The target was a FaeA-like family protein from Enterobacterales, possibly a single domain of it. Its binding site spanned a helical face and the neighbouring loops, offering nonpolar side chains and exposed backbone to the binder, a nanobody.

Target sequence: MENRKNSTQPSQTDQVFNVISKLCTVQEMQMAPPPESWPSTRDVAEQCDFTIYKARYLLLKLTDSGLVMVTPSPVKNSLRWYK

Starting nanobody: QVQLVETGGGLVQAGGSLRLSCAASGNISRFYHLGWYRQAPGKQRELVAAIYSSGNTVYADSVQGRFTISRDNAKNAVYLQMNSLTPEDTAVYFCNAARVTVSSSARLNEYWGQGTQVTVSS

Numbering runs sequentially along each chain, not by an antibody scheme. All structures were computed, and every effect on binding reflects a prediction model's assessment of the interface rather than a measurement. Mutations were always in the nanobody, and each variant was built on and compared with the incumbent, the best design so far.

## Variant 1

Y52F/S104R/S105R changed CDR2's Tyr52, which packed against target Trp38, Met69 and Val70 and hydrogen-bonded to the Val70 backbone, plus two CDR3 serines grazing target Tyr57. The variant ranked worse. Phe52 kept Trp38 and Met69 but lost Val70, and binder Tyr59 left target Met31. The missing hydroxyl was a plausible cause, though not isolated.

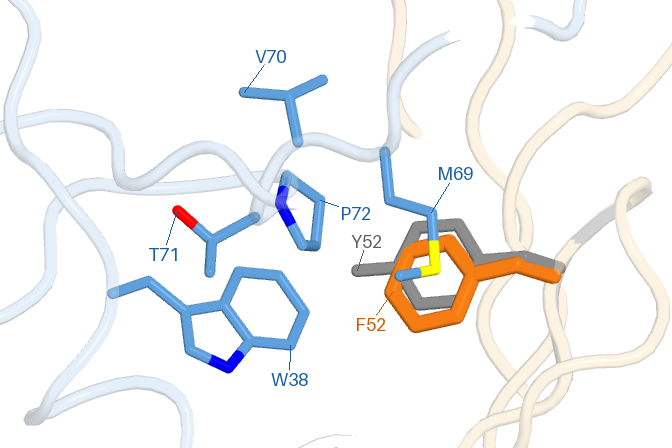
Y52F near target Trp38, Met69 and Val70, with the old side chain gray, the new one orange and target residues blue. In every panel, a dashed line is a polar contact in that particular model; the text goes by what most predictions agree on, which may be fewer bonds.

## Variant 2

In Y59F/S105G/E110R, Tyr59 had rested on target Met31, Ser105 near target Tyr57, and CDR3's Glu110 on target Pro72. Binding was predicted to weaken. Phe59 kept its contact, Arg110 added a hydrogen bond to the Pro72 backbone, and binder Tyr37 reached Pro72 too. However, Gly105 lost steady contact and binder Val102 left target Lys61, perhaps because glycine loosened the loop.

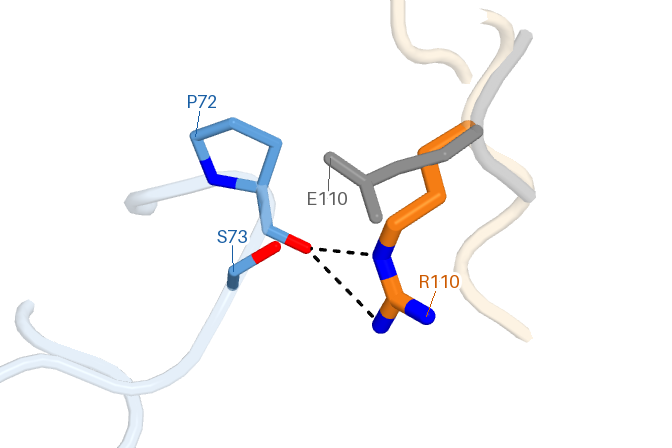
E110R beside target Pro72 and Ser73.

## Variant 3

Y52T/N56D/A106Y replaced Tyr52 along with Asn56, which touched target Gln30 and Met69, and CDR3's Ala106, which lay against target Tyr57 and Leu60. It was far inferior by the score, with no reliable binding pose. Threonine probably could not match tyrosine's reach, while a ring at 106 may have crowded the helix.

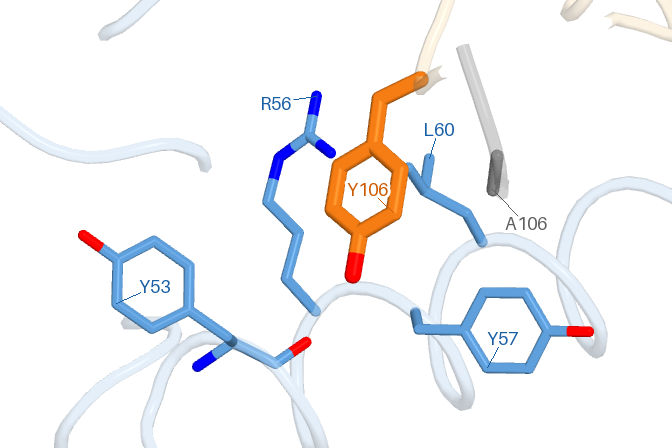
A106Y overlaid on the incumbent's pose, near target Tyr57 and Leu60.

## Variant 4

Y52G/T57S/L108Y again altered Tyr52, now with Thr57, whose backbone paired with target Gln30 and Ala32, and CDR3's Leu108, seated among target Leu60, Val70 and Pro72. The mutations were predicted to destabilize the complex greatly, and its arrangement became uncertain. Glycine removed the ring at 52, and tyrosine may have overfilled the space at 108.

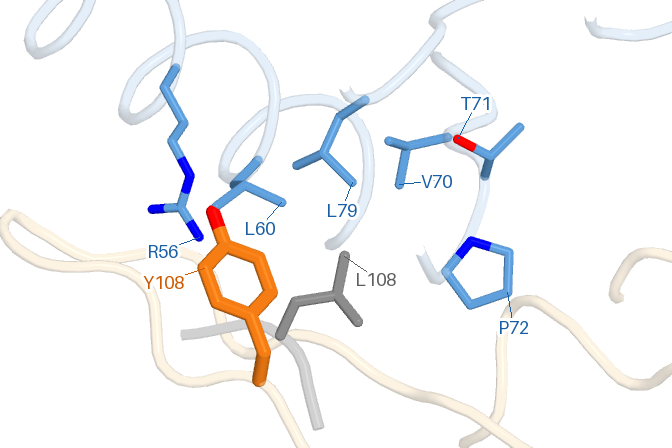
L108Y overlaid on the incumbent's pose, among target Leu60, Val70 and Pro72.

## Variant 5

Y52W/G55V/Y59F stayed within CDR2, where Tyr52 bonded to target Val70, Gly55 skimmed target Gln30 and Tyr59 met target Met31. It ranked far worse and could not be placed confidently. Y59F had been compatible with docking before, so suspicion fell on the bulky tryptophan or the branched valine.

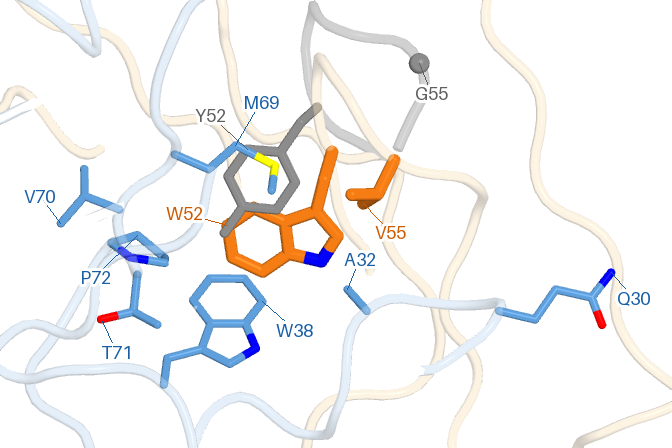
Y52W/G55V near target Gln30, Trp38, Met69 and Val70.

## Variant 6

T57P/S103T/L108F involved the backbone-pairing Thr57, Ser103 at the edge of target Tyr57, and Leu108 against target Leu60, Val70 and Pro72. Predicted binding was much weaker, with no dependable pose. Proline lacks an amide hydrogen and probably disrupted the pairing, although phenylalanine could also have fitted poorly.

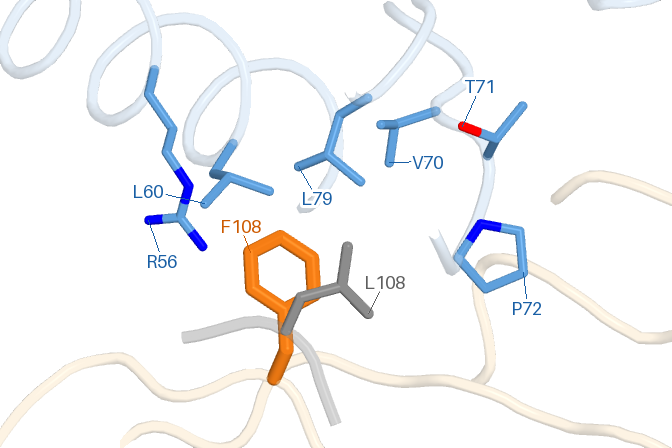
L108F overlaid on the incumbent's pose, near target Leu60, Val70 and Pro72.

## Variant 7

Y52W/G55L/L108P changed both Tyr52 and Leu108, each in contact with target Val70, plus Gly55 near target Gln30. This combination ranked far worse, and no convincing complex emerged. Tryptophan could not reproduce tyrosine's hydroxyl, and proline may have bent CDR3 while removing packing.

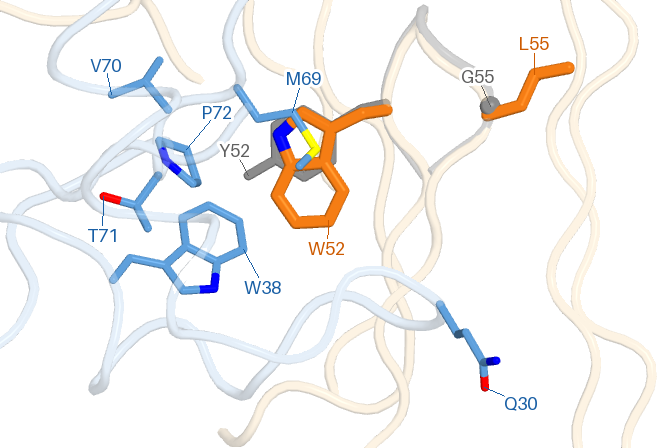
Y52W/G55L near target Gln30, Trp38 and Val70.

## Variant 8

Y32G/S103R/S105G altered two serines bordering target Tyr57 and CDR1's Tyr32, which packed on target Thr63 and Val70 and hydrogen-bonded to the Val70 backbone. By the score it was far inferior, its docking unresolved. Losing the tyrosine's ring and hydroxyl seemed likelier to matter than changing the peripheral serines.

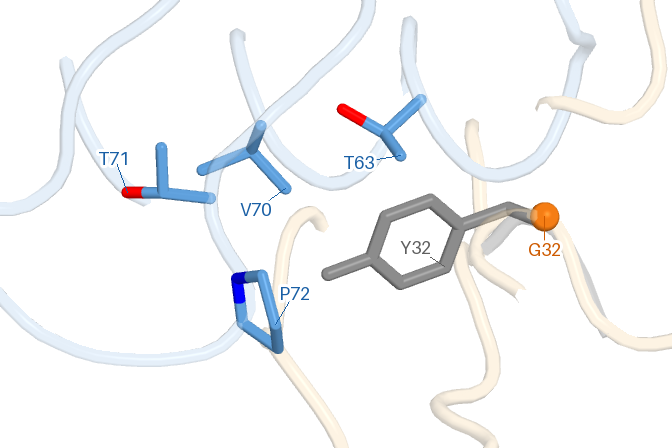
Y32G overlaid on the incumbent's pose, beside target Thr63 and Val70.

## Variant 9

H33M/V58N/E110Q replaced CDR1's His33 and CDR3's Glu110, both against target Pro72, and CDR2's Val58, against target Pro35 and Trp38. The complex was predicted to be greatly destabilized and had no trustworthy geometry. Polar asparagine may have suited those nonpolar rings poorly, but the changes around Pro72 could also have contributed.

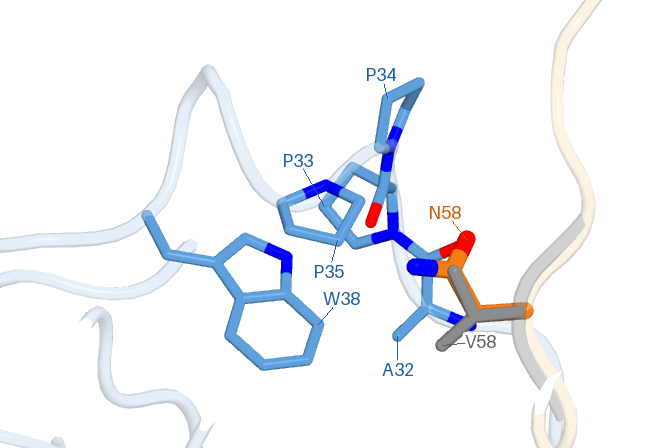
V58N overlaid on the incumbent's pose, near target Pro35 and Trp38.

## Variant 10

V100A/A106G/E110I fell within CDR3, where Val100 touched target Leu60, Thr63 and Asp64, Ala106 target Tyr57 and Leu60, and Glu110 target Pro72. It ranked far worse, without a credible pose. Trimming both 100 and 106 plausibly left the helix around Leu60 poorly covered.

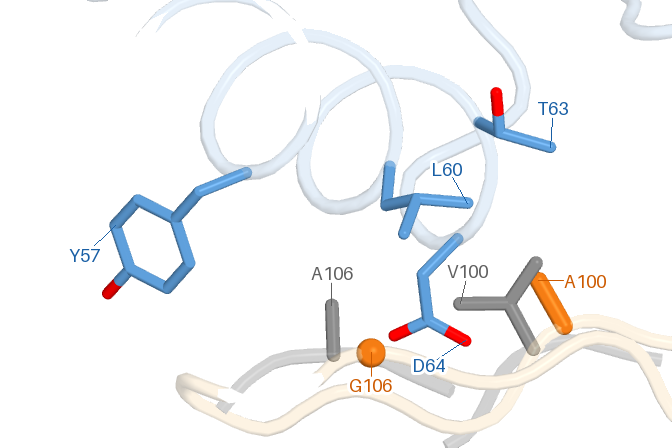
V100A/A106G facing target Tyr57, Leu60, Thr63 and Asp64.

## Variant 11

Y32R/T57D/E110W exchanged Tyr32 at target Thr63 and Val70, Thr57 along target Gln30 and Ala32, and Glu110 at target Pro72. The variant was predicted to bind far more weakly, and its position was uncertain. Flexible, charged arginine was probably a poor substitute for tyrosine, though the other mutations clouded that reading.

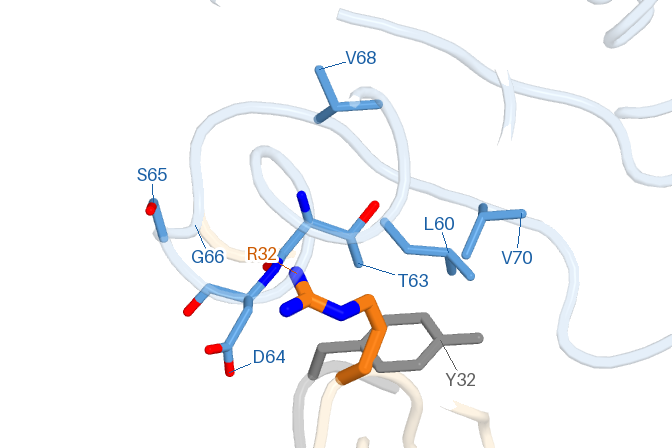
Y32R overlaid on the incumbent's pose, near target Thr63, Asp64 and Val70.

## Variant 12

S53N/G55S/Y59V changed Ser53, which had no steady partner, Gly55 near target Gln30, and Tyr59 on target Met31. The ranking was essentially unchanged, and the incumbent stayed. Asn53 brushed target Thr63 and Gly66, Ser55 still skimmed Gln30, and Val59 lost Met31, suggesting that this contact was dispensable.

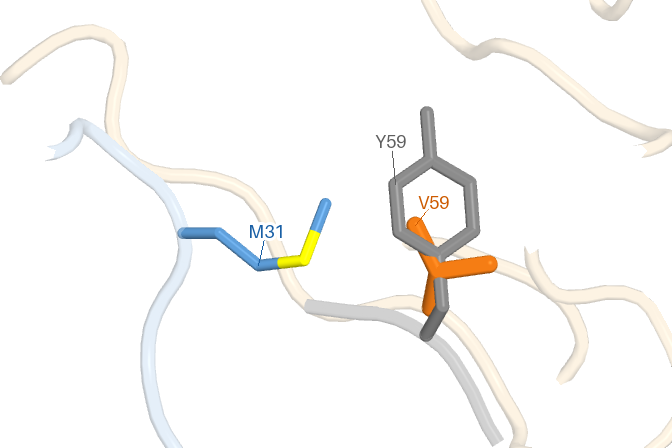
Y59V beside target Met31.

## Variant 13

G55L/Y59W/S105T enlarged Gly55, Tyr59 and Ser105, the respective neighbours of target Gln30, Met31 and Tyr57. It was inferior by the score. Each replacement kept the same partner and gained none, so the contacts did not explain the decline.

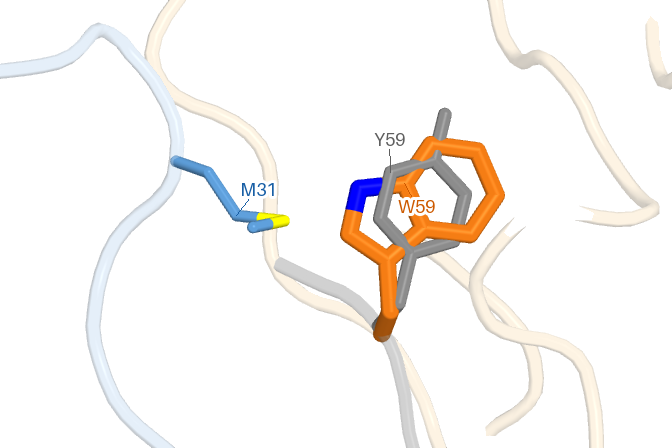
Y59W beside target Met31.

## Variant 14

S104Y/S105R/L108I replaced two serines grazing target Tyr57 and the leucine among target Leu60, Val70 and Pro72. The set was predicted to stabilize the complex and became the incumbent. Ile108 kept those partners and added target Leu79, while binder Ala98 reached Pro72. Tyr104 only grazed Tyr57 and Arg105 had no steady contact, so isoleucine's fit was the likeliest, though unisolated, explanation.

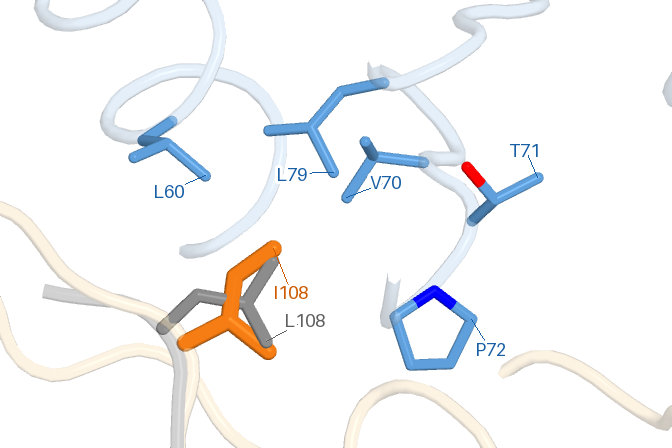
L108I among target Leu60, Val70, Pro72 and Leu79.

## Variant 15

S53A/N56R/Y59E changed Ser53, now just touching target Gly66, Asn56 against target Gln30 and Met69, and Tyr59 on target Met31. Binding was predicted to tighten, and all three mutations were carried forward. Binder Arg56 kept asparagine's partners, added packing on target Ala32 and Tyr82, and hydrogen-bonded to the backbones of target Met29 and Lys83. With Ala53 making no steady contact and Glu59 simply retaining Met31, arginine's length and hydrogen-bond donors probably drove the gain.

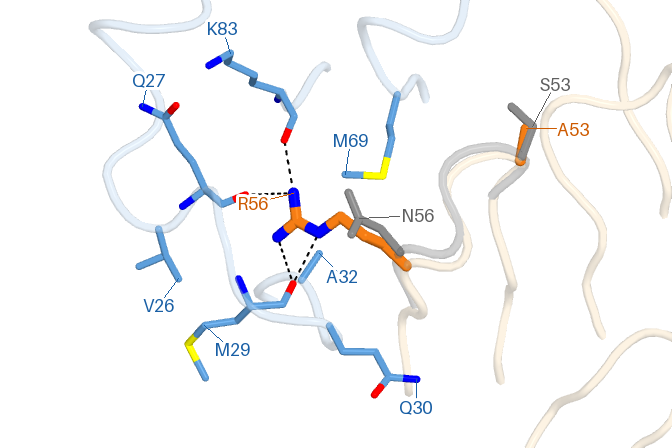
N56R/S53A with target Met29, Gln30, Ala32, Met69 and Lys83.

## Variant 16

Y52L/R56L/S103N replaced Tyr52 at target Val70, the new arginine linking target Met29 and Lys83, and Ser103 near target Tyr57. It ranked far worse, and the pose was no longer reliable. Neither leucine side chain could hydrogen-bond, which likely weakened CDR2's hold at both positions.

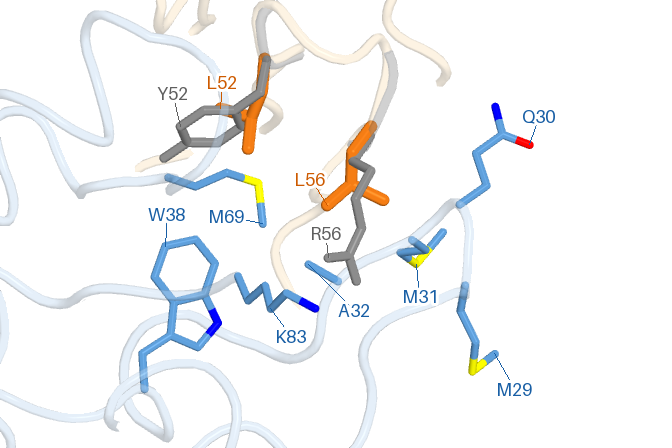
R56L/Y52L overlaid on the incumbent's pose, near target Met29, Trp38, Met69 and Lys83.

## Variant 17

Y32N/R56G/T57I altered three binder residues bonded to target backbone: Tyr32 to Val70, Arg56 to Met29 and Lys83, and Thr57 to Gln30 and Ala32. Severe destabilization was predicted, with no clear docking arrangement. Shortening both 32 and 56 probably removed too much, while isoleucine's effect remained unknown.

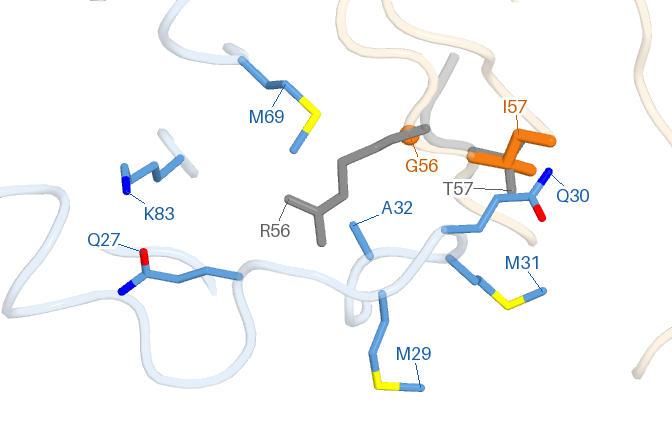
R56G/T57I overlaid on the incumbent's pose, near target Met29, Gln30, Ala32 and Lys83.

## Variant 18

R56T/V100I/Y104F changed the arginine spanning target Met29 and Lys83, Val100 on target Leu60, Thr63 and Asp64, and Tyr104 near target Tyr57. The variant ranked worse. Thr56 packed on target Met31, Ala32 and Met69 but lost arginine's hydrogen bonds, Ile100 lost Leu60, and Phe104 had no steady partner. Binder Glu59 and Ala98 also lost their contacts. Binder Thr57 regained a bond to the target's Gln30 backbone, apparently too little to compensate.

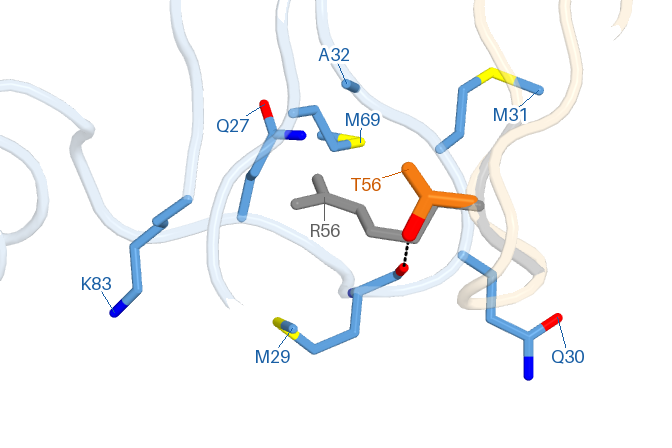
R56T near target Met29, Met31, Ala32, Met69 and Lys83.

## What the predictions favored

Variant 15 was the overall best, carrying S53A/N56R/Y59E/S104Y/S105R/L108I. It ranked far better than the start, with a confidently predicted interface.

Final nanobody: QVQLVETGGGLVQAGGSLRLSCAASGNISRFYHLGWYRQAPGKQRELVAAIYASGRTVEADSVQGRFTISRDNAKNAVYLQMNSLTPEDTAVYFCNAARVTVSYRARINEYWGQGTQVTVSS

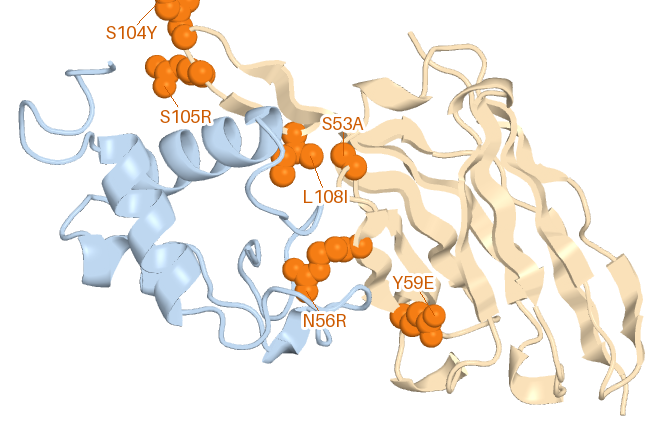
The final complex, with the target pale blue, the binder pale orange and side chains differing from the start as orange spheres.

Mutations always came in groups, so individual preferences remained inferences. The predictions favored tyrosines at binder positions 32 and 52, each combining ring packing with a hydrogen bond to the target's Val70 backbone. They also favored a long donor, arginine, at 56 to reach target Met29 and Lys83, with backbone pairing preserved at 57.

Elsewhere, compact nonpolar side chains suited the modelled interface: Val58 on target Pro35 and Trp38, Val100 and Ala106 around target Leu60, and Ile108 among target Leu60, Val70, Pro72 and Leu79. Binder His33, Ala98 and Glu110 covered target Pro72, while 53, 59, 104 and 105 appeared more permissive. The predictions argued against replacing Tyr32 or Tyr52, shortening binder Arg56, putting proline at 57 or 108, placing rings at 106 or 108, and trimming CDR3 where it met the helix.